Designing a Minibinder for a Bacterial Acyltransferase

The site on this bacterial acyltransferase posed a problem of covering a largely hydrophobic surface with a small protein. Leucine and aromatic side chains lined its helices and loops, interspersed with serines and lysines, so a 63-residue binder had to bury the nonpolar groups while accommodating the polar ones. All structures here were modeled, and every effect on binding is a prediction rather than a measurement.

Target sequence: MTKLKKLFLISSFILPSKFKVYLYAKVLGWNISPSARIGYSLILCEELSMQNGAKIASLTCIKGLSRLEMEESSSIGPLNWITGFPLIKSKHFEEDIDREPLLHIQKHSAITSRHILDCTNKVTIGKYSTFAGFRSQILTHSIDLKEGRQRSAPVNIGDYCFVGTSCVLLPGSKIPNYSILAAGSVLTKEMLEENCLYGGGPAKKISAINPDEYGYMKRKVGFTW

Starting binder: DPFTPEELELILFSFRLLVAAGNLEAARAFLKVFKEFIKTPPGPDTPEVREVIRAMEEELRRQ

Co-folded model of the target and the binder:
């Protein structure tokens, strides 16, 4: 990101949402729907896409991403800290050929508030999913202690998932579709089985669930009441 | 719906931060886009908005 673009975004984050959305689309060429809303948040990324009804609340900081993609009616709540390591010439992550500093929030999904997301590699949150509660962390990079260098891997949350409060998701971890990660869990790897409750640190399958018995998993809008 | 006085103050303040930082290309783009925004229906073109535009134009003229 250029110094001038960074200064522009820093100078403009206090703008009223309707004008700010229009200004960012026109000046930066970002693909932002007129019905999208951006609160008082710093958005220091190369590319931003916000579809109809997508919303970023106030007091969230986003930096170091190549791309932030927010599908229809997706949302990011307040007081989140979302960072990544840009695609620049560096010895870091040389062997992570497909590395992409990307946060992709699919339709009707939500990140609530007070979370830390490391998007040095790709983070995907599937449709109708909730990264809920607060004080949860997603980490897509770490130091490989054996080799003494930084490594990254994506983190994937499937469709119709619910991530409980105070969870940690480590690099390369995955929650399959129609699954729940219980509050306080540490997800250390890719889980393979859909329709499950996972929990613990390290997280393990606790039980199967039947999505047809869950009103949450039958939603056709992101709204929960 | 019109901008509130507080919103107009924030718009002018943001513009002035661009000028103060020496980012005049962005400041000119900001002003151009703001003028377009207030003309696009349902744009909030009011006397208060026009006064803010005049202030921005004068600020750039001094540069």
């Amino acid at each position: 990101m250029t110094k001038l673009k960074k200064l522009f975004l820093i100078s403009s984050f206090i703008l009223p949402s309707k004008f700010k959305v229009y200004l960012y689309a026109k000046v930066l060429g970002w693909n932002i729907s007129p019905s999208a809303r951006i609160g008082y948040s710093l958005i220091l990324c190369e590319e931003l896409s916000m579809q109809n009804g997508a919303k970023i609340a106030s007091l969230t900081c986003i930096k170091g991403l190549s791309r932030l993609e927010m599908e229809e009616s997706s949302s990011i709540g307040p007081l989140n800290w979302i960072t990544g390591f840009p695609l620049i010439k560096s010895k870091h992550f040389e062997e992570d050929i497909d590395r992409e500093p990307l946060l992709h929030i699919q339709k009707h999904s939500a990140i609530t508030s007070r979370h830390i997301l490391d998007c040095t590699n790709k983070v995907t949150i599937g449709k109708y999913s909730t990264f809920a509660g607060f004080r949860s962390q997603i980490l897509t990079h770490s130091i490989d202690l054996k080799e003494g260098r930084q490594r990254s891997a994506p983190v994937n949350i499937g469709d119709y998932c619910f991530v409980g409060t105070s969870c940690v998701l480590l690099p390369g971890s995955k929650i399959p579709n129609y699954s729940i990660l219980a509050a306080g869990s540490v997800l250390t790897k890719e889980m393979l089985e859909e329709n499950c409750l996972y929990g613990g640190g390290p997280a393990k399958k606790i039980s199967a669930i039947n999505p047809d018995e869950y009103g949450y998993m039958k939603r056709k809008v992101g709204f929960t009441w | 719906d019109p901008f509130t006085p507080e919103e107009l103050e924030l718009i002018l303040f943001s513009f002035r931060l661009l000028v103060a930082a020496g980012n005049l290309e962005a400041a000119r783009a900001f002003l151009k886009v703001f003028k377009e925004f207030i003309k696009t229906p349902p744009g909030p073109d009011t006397p208060e908005v026009r006064e803010v535009i005049r202030a921005m134009e004068e600020e750039l003229r001094r540069q």

The binder's first helix lay along the target from Phe8 to Phe19, and its second faced the target's Phe19, Tyr22 and Leu23. Each variant was made from the current lead, initially the starting binder, and compared with it.

(1) The first variant had alanine in place of Ser14, a first-helix residue that hydrogen-bonded to the backbone of the target's Ser11 and rested against its Leu15. Where this substitution was made, predicted affinity fell sharply, and the starting binder remained the lead. Alanine still touched Leu15 but lacked the hydroxyl, which suggested that the hydrogen bond was an important anchor.

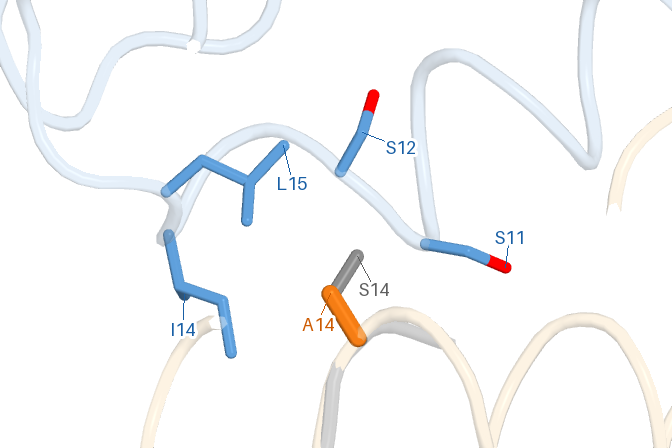
Alanine (orange) in place of Ser14 (gray), with the target's Ser11, Ser12, Ile14 and Leu15 (blue). Each close-up shows one of several predicted models, with close polar atoms joined by dashes; the text counts only contacts that most of the models share.

(2) Histidine was put in place of Pro44, a binder loop residue with no consistent target contact. For binding to the target, this was predicted to be beneficial, and the variant became the current lead. His44 grazed the target's Lys18. So light a touch hardly explained the gain, and removing proline's constraint on the loop may also have contributed.

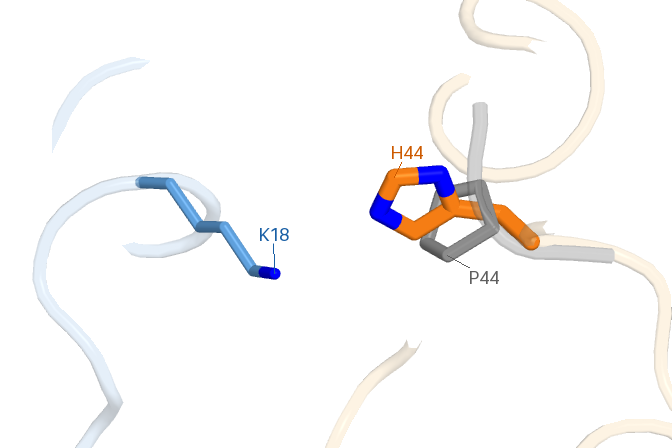
Histidine in place of Pro44, with the target's Lys18.

(3) Tryptophan was put in place of Phe30, which reached from the second helix to the target's Leu15, Phe19 and Leu23. The computed call was that binding was far down, so the lead was unchanged. Trp30 kept the same partners, but the binder's Phe3 and Ile11 lost the target's Phe19, and its Leu18 lost the target's Ser11. The larger ring probably wedged neighboring parts of the interface apart.

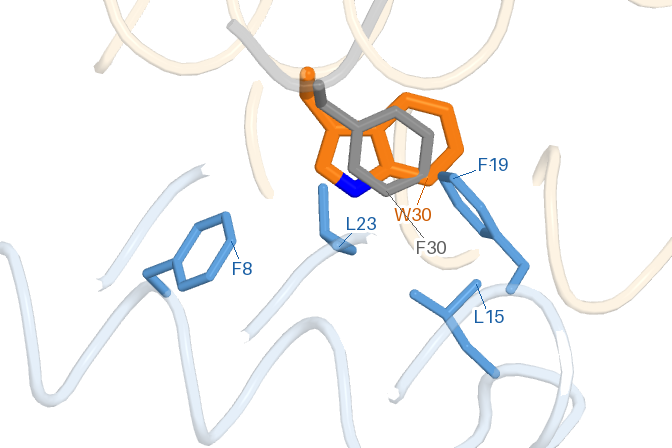
Tryptophan in place of Phe30, with the target's Phe8, Leu15, Phe19 and Leu23.

(4) Next came tryptophan in place of Glu7, which lay early in the first helix against the target's Pro16. As for this variant, it ended up binding far worse in the prediction and was dropped. It could not be placed reliably on the target, so its contacts were unknown. The loss of a flexible, charged side chain was one possible cause.

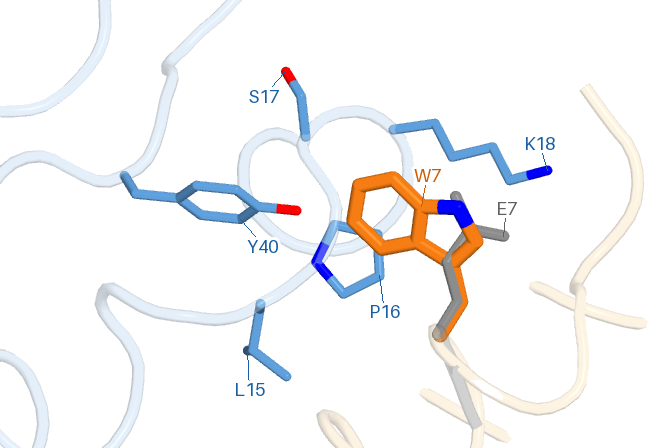
Tryptophan in place of Glu7, laid onto the earlier design's pose, with the target's Leu15, Pro16, Ser17, Lys18 and Tyr40.

(5) This variant combined leucine in place of Phe13 with valine in place of Ile38. Phe13, in the first helix, touched the target's Ile14, while Ile38, in the second, had no regular target partner. Where both substitutions were made, predicted affinity climbed, and both entered the lead. Leu13 still met Ile14, and Val38 stayed out of contact. The binder's Leu10 now reached the target's Tyr40, and its Ser14 reached the target's Ile14. The helix may have seated more closely, although neither substitution could be credited alone.

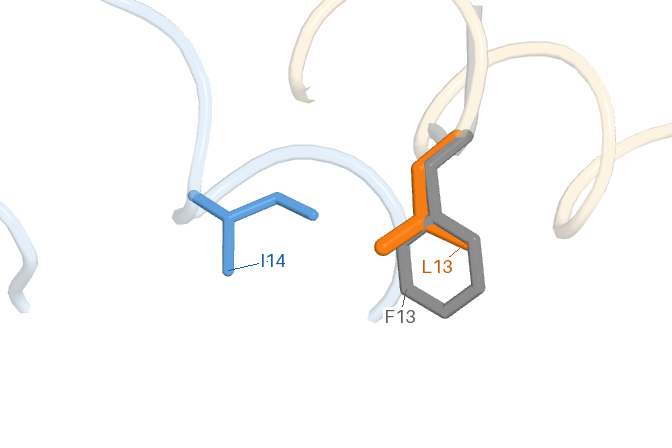
Leucine in place of Phe13, with the target's Ile14.

(6) Tryptophan was put in place of Phe34, a second-helix residue resting on the target's Phe19. For binding, this was computed to be detrimental, and phenylalanine stayed. Trp34 still met Phe19, but the binder's Phe3 lost the target's Pro16. Extra bulk here seemed to disturb the surrounding fit without finding a new partner.

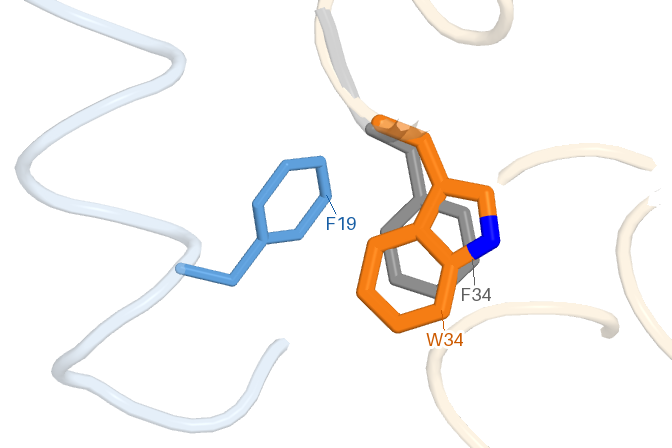
Tryptophan in place of Phe34, with the target's Phe19.

(7) Glycine in place of Glu7 was paired with leucine in place of Glu36. Glu7 contacted the target's Pro16, and Glu36, in the second helix, brushed its Tyr22 and Lys26. The predicted call was a steep drop in binding, and neither substitution was kept. No dependable binding arrangement emerged. Glycine tends to weaken helices, and the pair removed negative charge near a lysine-bearing surface, but these possible effects could not be separated.

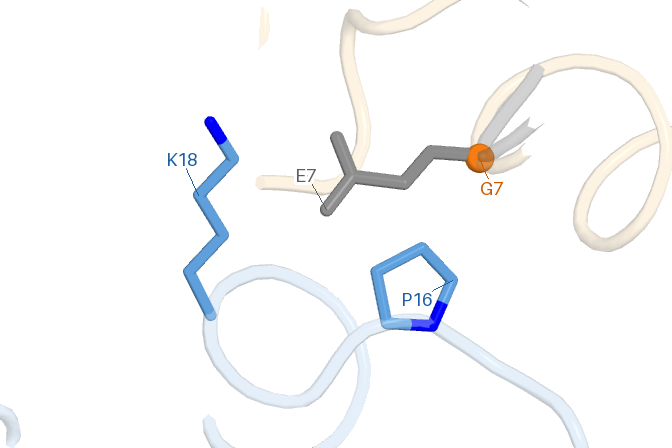
Glycine in place of Glu7, laid onto the earlier design's pose, with the target's Pro16 and Lys18.

(8) Histidine in place of Asp1 was paired with arginine in place of Leu10. Asp1, at the binder's amino terminus, had begun in a salt bridge with the target's Lys18 and now held it by a backbone hydrogen bond. Leu10, in the first helix, touched the target's Ile14 and Tyr40. As for this pair, the binder was expected to bind far worse, and the lead stood. The modeled binder lay in a different position, with His1 making a backbone hydrogen bond to the target's Arg114 and touching its Phe134, and Arg10 against its Trp81 and Ile116. This variant alone could not show which substitution had moved it.

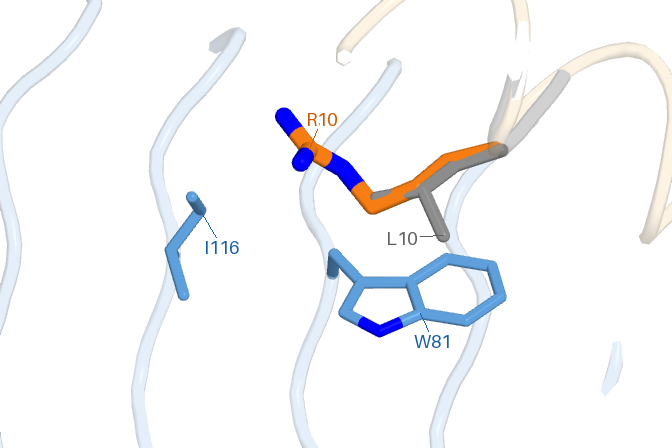
Arginine in place of Leu10, with the old binder laid onto the new pose and the target's Trp81 and Ile116 drawn.

(9) The amino-terminal loop received isoleucine in place of Pro2 and tryptophan in place of Phe3. Pro2 skimmed the target's Lys18, and Phe3 nestled among its Pro16, Lys18 and Phe19. Where these were introduced, computed affinity slipped, and they were discarded. Ile2 made no lasting contact, and Trp3 retained only Pro16. A poorly accommodated ring or a loop loosened by losing proline could have been responsible.

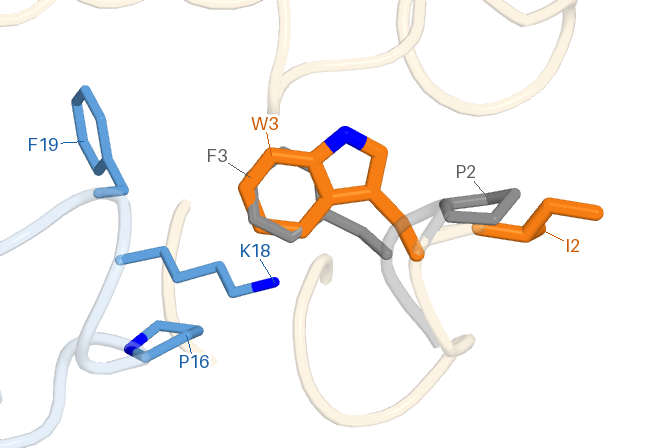
Tryptophan in place of Phe3 and isoleucine in place of Pro2, with the target's Pro16, Lys18 and Phe19.

(10) Isoleucine was put in place of Glu7, the neighbor of the target's Pro16. For binding, this was predicted to be strongly detrimental, so glutamate remained. Again the binder's position was uncertain. Replacements of very different sizes had now fared alike, pointing to something they all lacked, perhaps a negative charge near the target's Lys18, although Glu7 had shown no salt bridge.

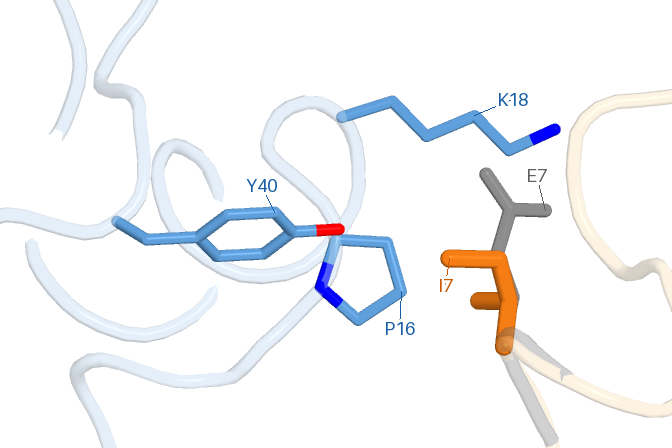
Isoleucine in place of Glu7, laid onto the earlier design's pose, with the target's Pro16, Lys18 and Tyr40.

(11) Tyrosine was put in place of Asp1, which had the backbone hydrogen bond to the target's Lys18. The modeled call was that binding was sharply down, and the lead was retained. Tyr1 found no stable partner and the binder shifted, its Phe3 leaving the target's Pro16 and its Leu10 leaving the target's Ile14 and Tyr40. A small acidic residue near Lys18 may have helped hold the binder in register.

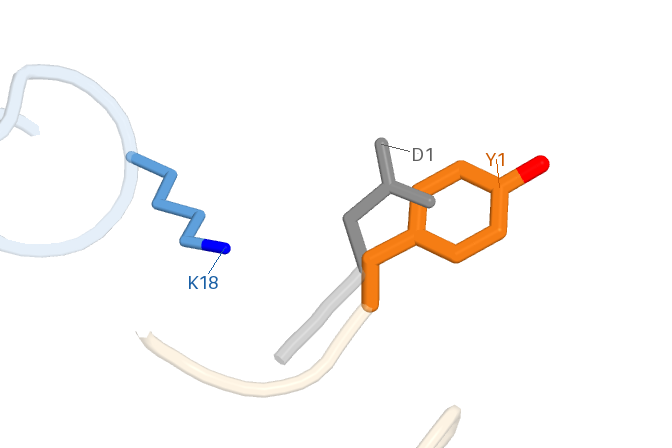
Tyrosine in place of Asp1, with the target's Lys18.

(12) Alanine was put in place of Leu18, which sat late in the first helix against the target's Phe8 and Ser11. As for this truncation, the binder ended up with much weaker predicted binding, and it was not adopted. Ala18 only grazed Ser11 and missed Phe8, while the binder's Phe3 lost the target's Pro16. A methyl group was probably too short to fill the hydrophobic space.

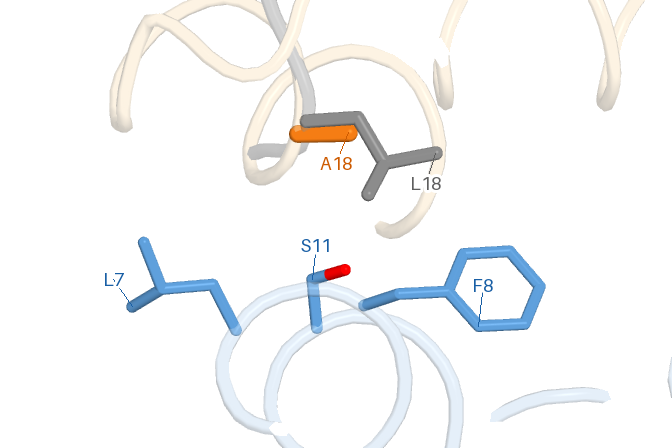
Alanine in place of Leu18, with the target's Leu7, Phe8 and Ser11.

(13) Arginine in place of Leu10, the residue against the target's Ile14 and Tyr40, was now tried alone. Where this was done, predicted affinity rose, and the variant became the current lead. Arg10 kept both contacts and added hydrogen bonds to Tyr40 and the backbone of Ile14, although the binder's Ser14 lost touch with Ile14. Arginine apparently suited these loops because its hydrocarbon stem could cover nonpolar atoms while its tip reached polar ones. The loss in variant 8 therefore probably came from His1 or from the combination.

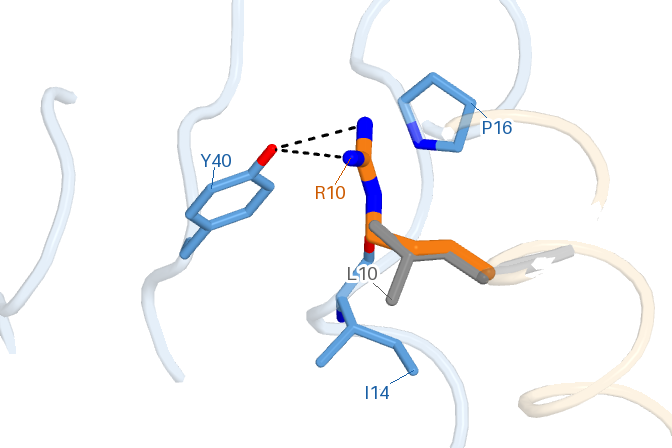
Arginine in place of Leu10, with the target's Ile14, Pro16 and Tyr40.

(14) Glycine in place of Asp1 was combined with phenylalanine in place of Asn23. Asp1 had its backbone hydrogen bond to the target's Lys18. Asn23, in the loop between the helices, touched the target's Leu4 and hydrogen-bonded to its backbone. For binding, the pair was computed to be highly detrimental, and the lead held. Gly1 preserved the bond to Lys18, while Phe23 lay against the target's Leu4 and Leu7 with no hydrogen bond. Losing either that bond or the aspartate's charge might have outweighed the added nonpolar contact.

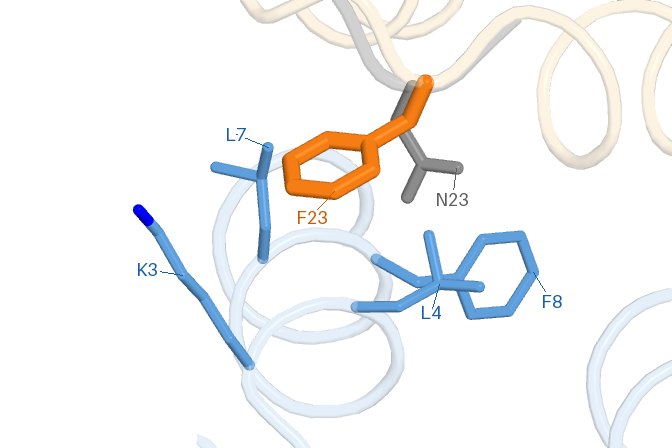
Phenylalanine in place of Asn23, with the target's Lys3, Leu4, Leu7 and Phe8.

(15) Leucine was put in place of Phe3, the loop residue touching the target's Pro16, Lys18 and Phe19. The predicted call was that binding was roughly flat, and the lead kept phenylalanine. Leu3 made no persistent target contact, so the ring's contacts seemed dispensable. Their loss was thus unlikely to explain variant 9 by itself.

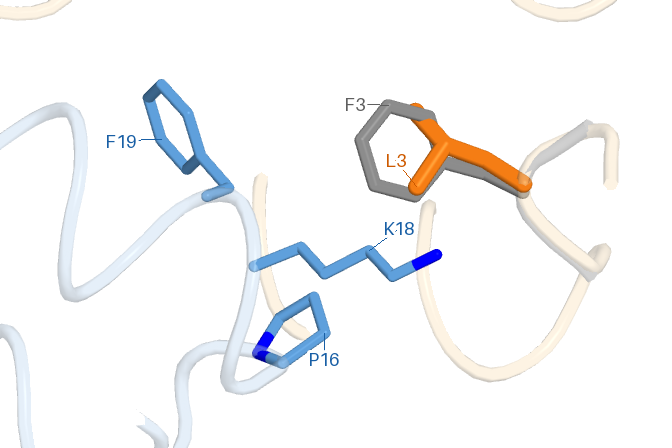
Leucine in place of Phe3, with the target's Pro16, Lys18 and Phe19.

(16) Phenylalanine was put in place of Leu18, beside the target's Phe8 and Ser11. As for this variant, it was predicted to bind far worse and was set aside. The modeling did not settle on a trustworthy complex. Taken with the alanine variant, this suggested a space that leucine filled well but that could not accept a rigid ring.

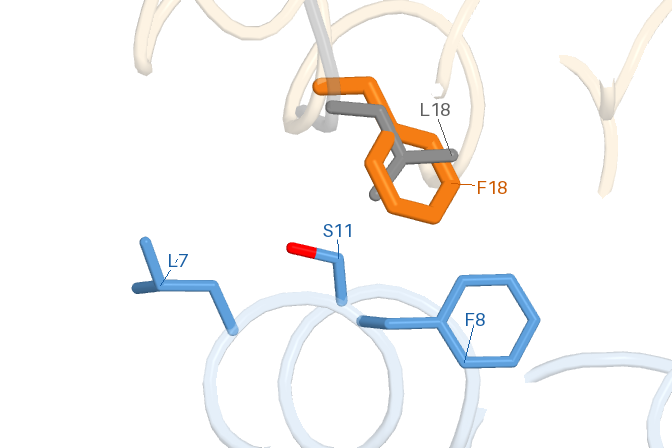
Phenylalanine in place of Leu18, with the target's Leu7, Phe8 and Ser11.

(17) Asparagine was put in place of Asp45, a binder loop residue without a regular target contact. Where this substitution was made, computed affinity was essentially preserved, and the lead did not change. Asn45 also stayed clear of the target, so charge at this position appeared to matter little.

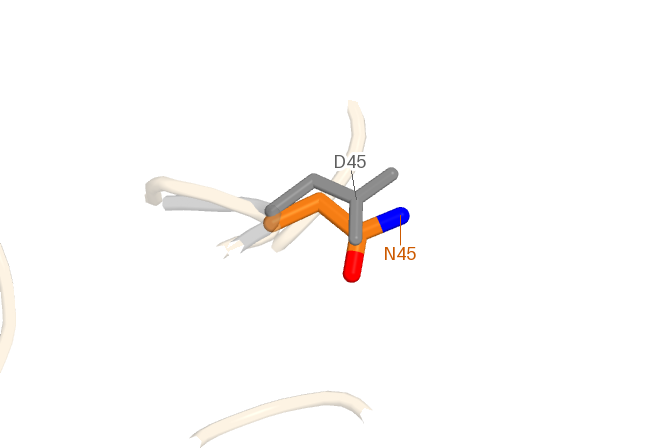
Asparagine in place of Asp45, with no target residue close enough to be drawn.

(18) Methionine was put in place of Leu17, a first-helix residue against the target's Ser11. For binding, this was predicted to be about neutral, and leucine was retained. Met17 made the same contact, suggesting that either nonpolar side chain could serve.

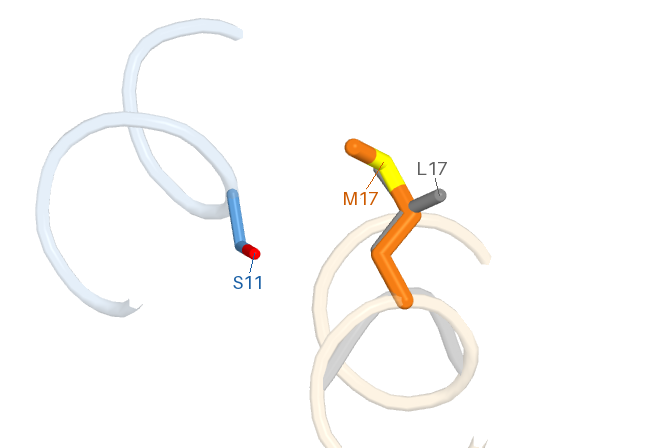
Methionine in place of Leu17, with the target's Ser11.

The best design overall was variant 13, which carried Arg10, Leu13, Val38 and His44. Its interface was modeled with confidence, and its predicted binding was far better than that of the starting binder.

Final binder: DPFTPEELERILLSFRLLVAAGNLEAARAFLKVFKEFVKTPPGHDTPEVREVIRAMEEELRRQ

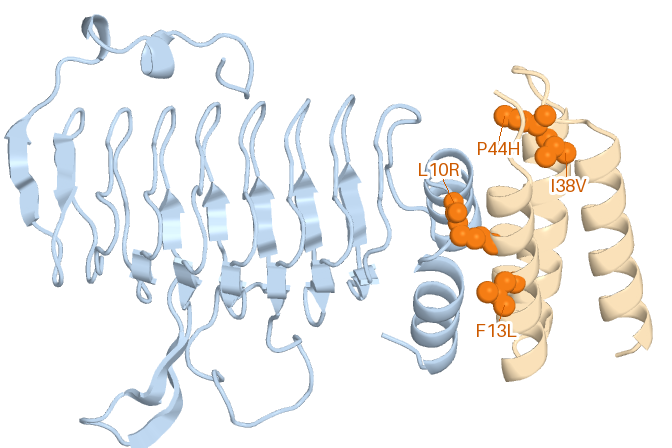
The whole final complex, with the target in pale blue, the binder in pale orange and side chains that differ from the start as orange spheres.

The predictions favored a closely fitted hydrophobic core. The binder's Ile11, Phe30, Val33, Phe34 and Phe37 covered the target's surface around Leu15, Phe19, Tyr22 and Leu23, and its Leu18 met the target's Phe8. Phenylalanine was preferred to tryptophan at binder positions 30 and 34, and leucine to both alanine and phenylalanine at 18. Positions 3, 17 and 45 tolerated conservative changes, while Leu13 and Val38 were supported only as a pair.

Around that core, the predictions favored well-placed polar groups on the binder: serine at 14 for the backbone of the target's Ser11, arginine at 10 for its Ile14 backbone and Tyr40, and histidine at 44 beside its Lys18. Asparagine at 23, bonded to the target's Leu4 backbone, also seemed worth keeping, although it was never replaced alone. The changes to avoid were enlarging the core side chains, shortening Leu18, removing the Ser14 hydroxyl, and giving up the binder's acidic Asp1 or Glu7 near the target's Pro16 and Lys18.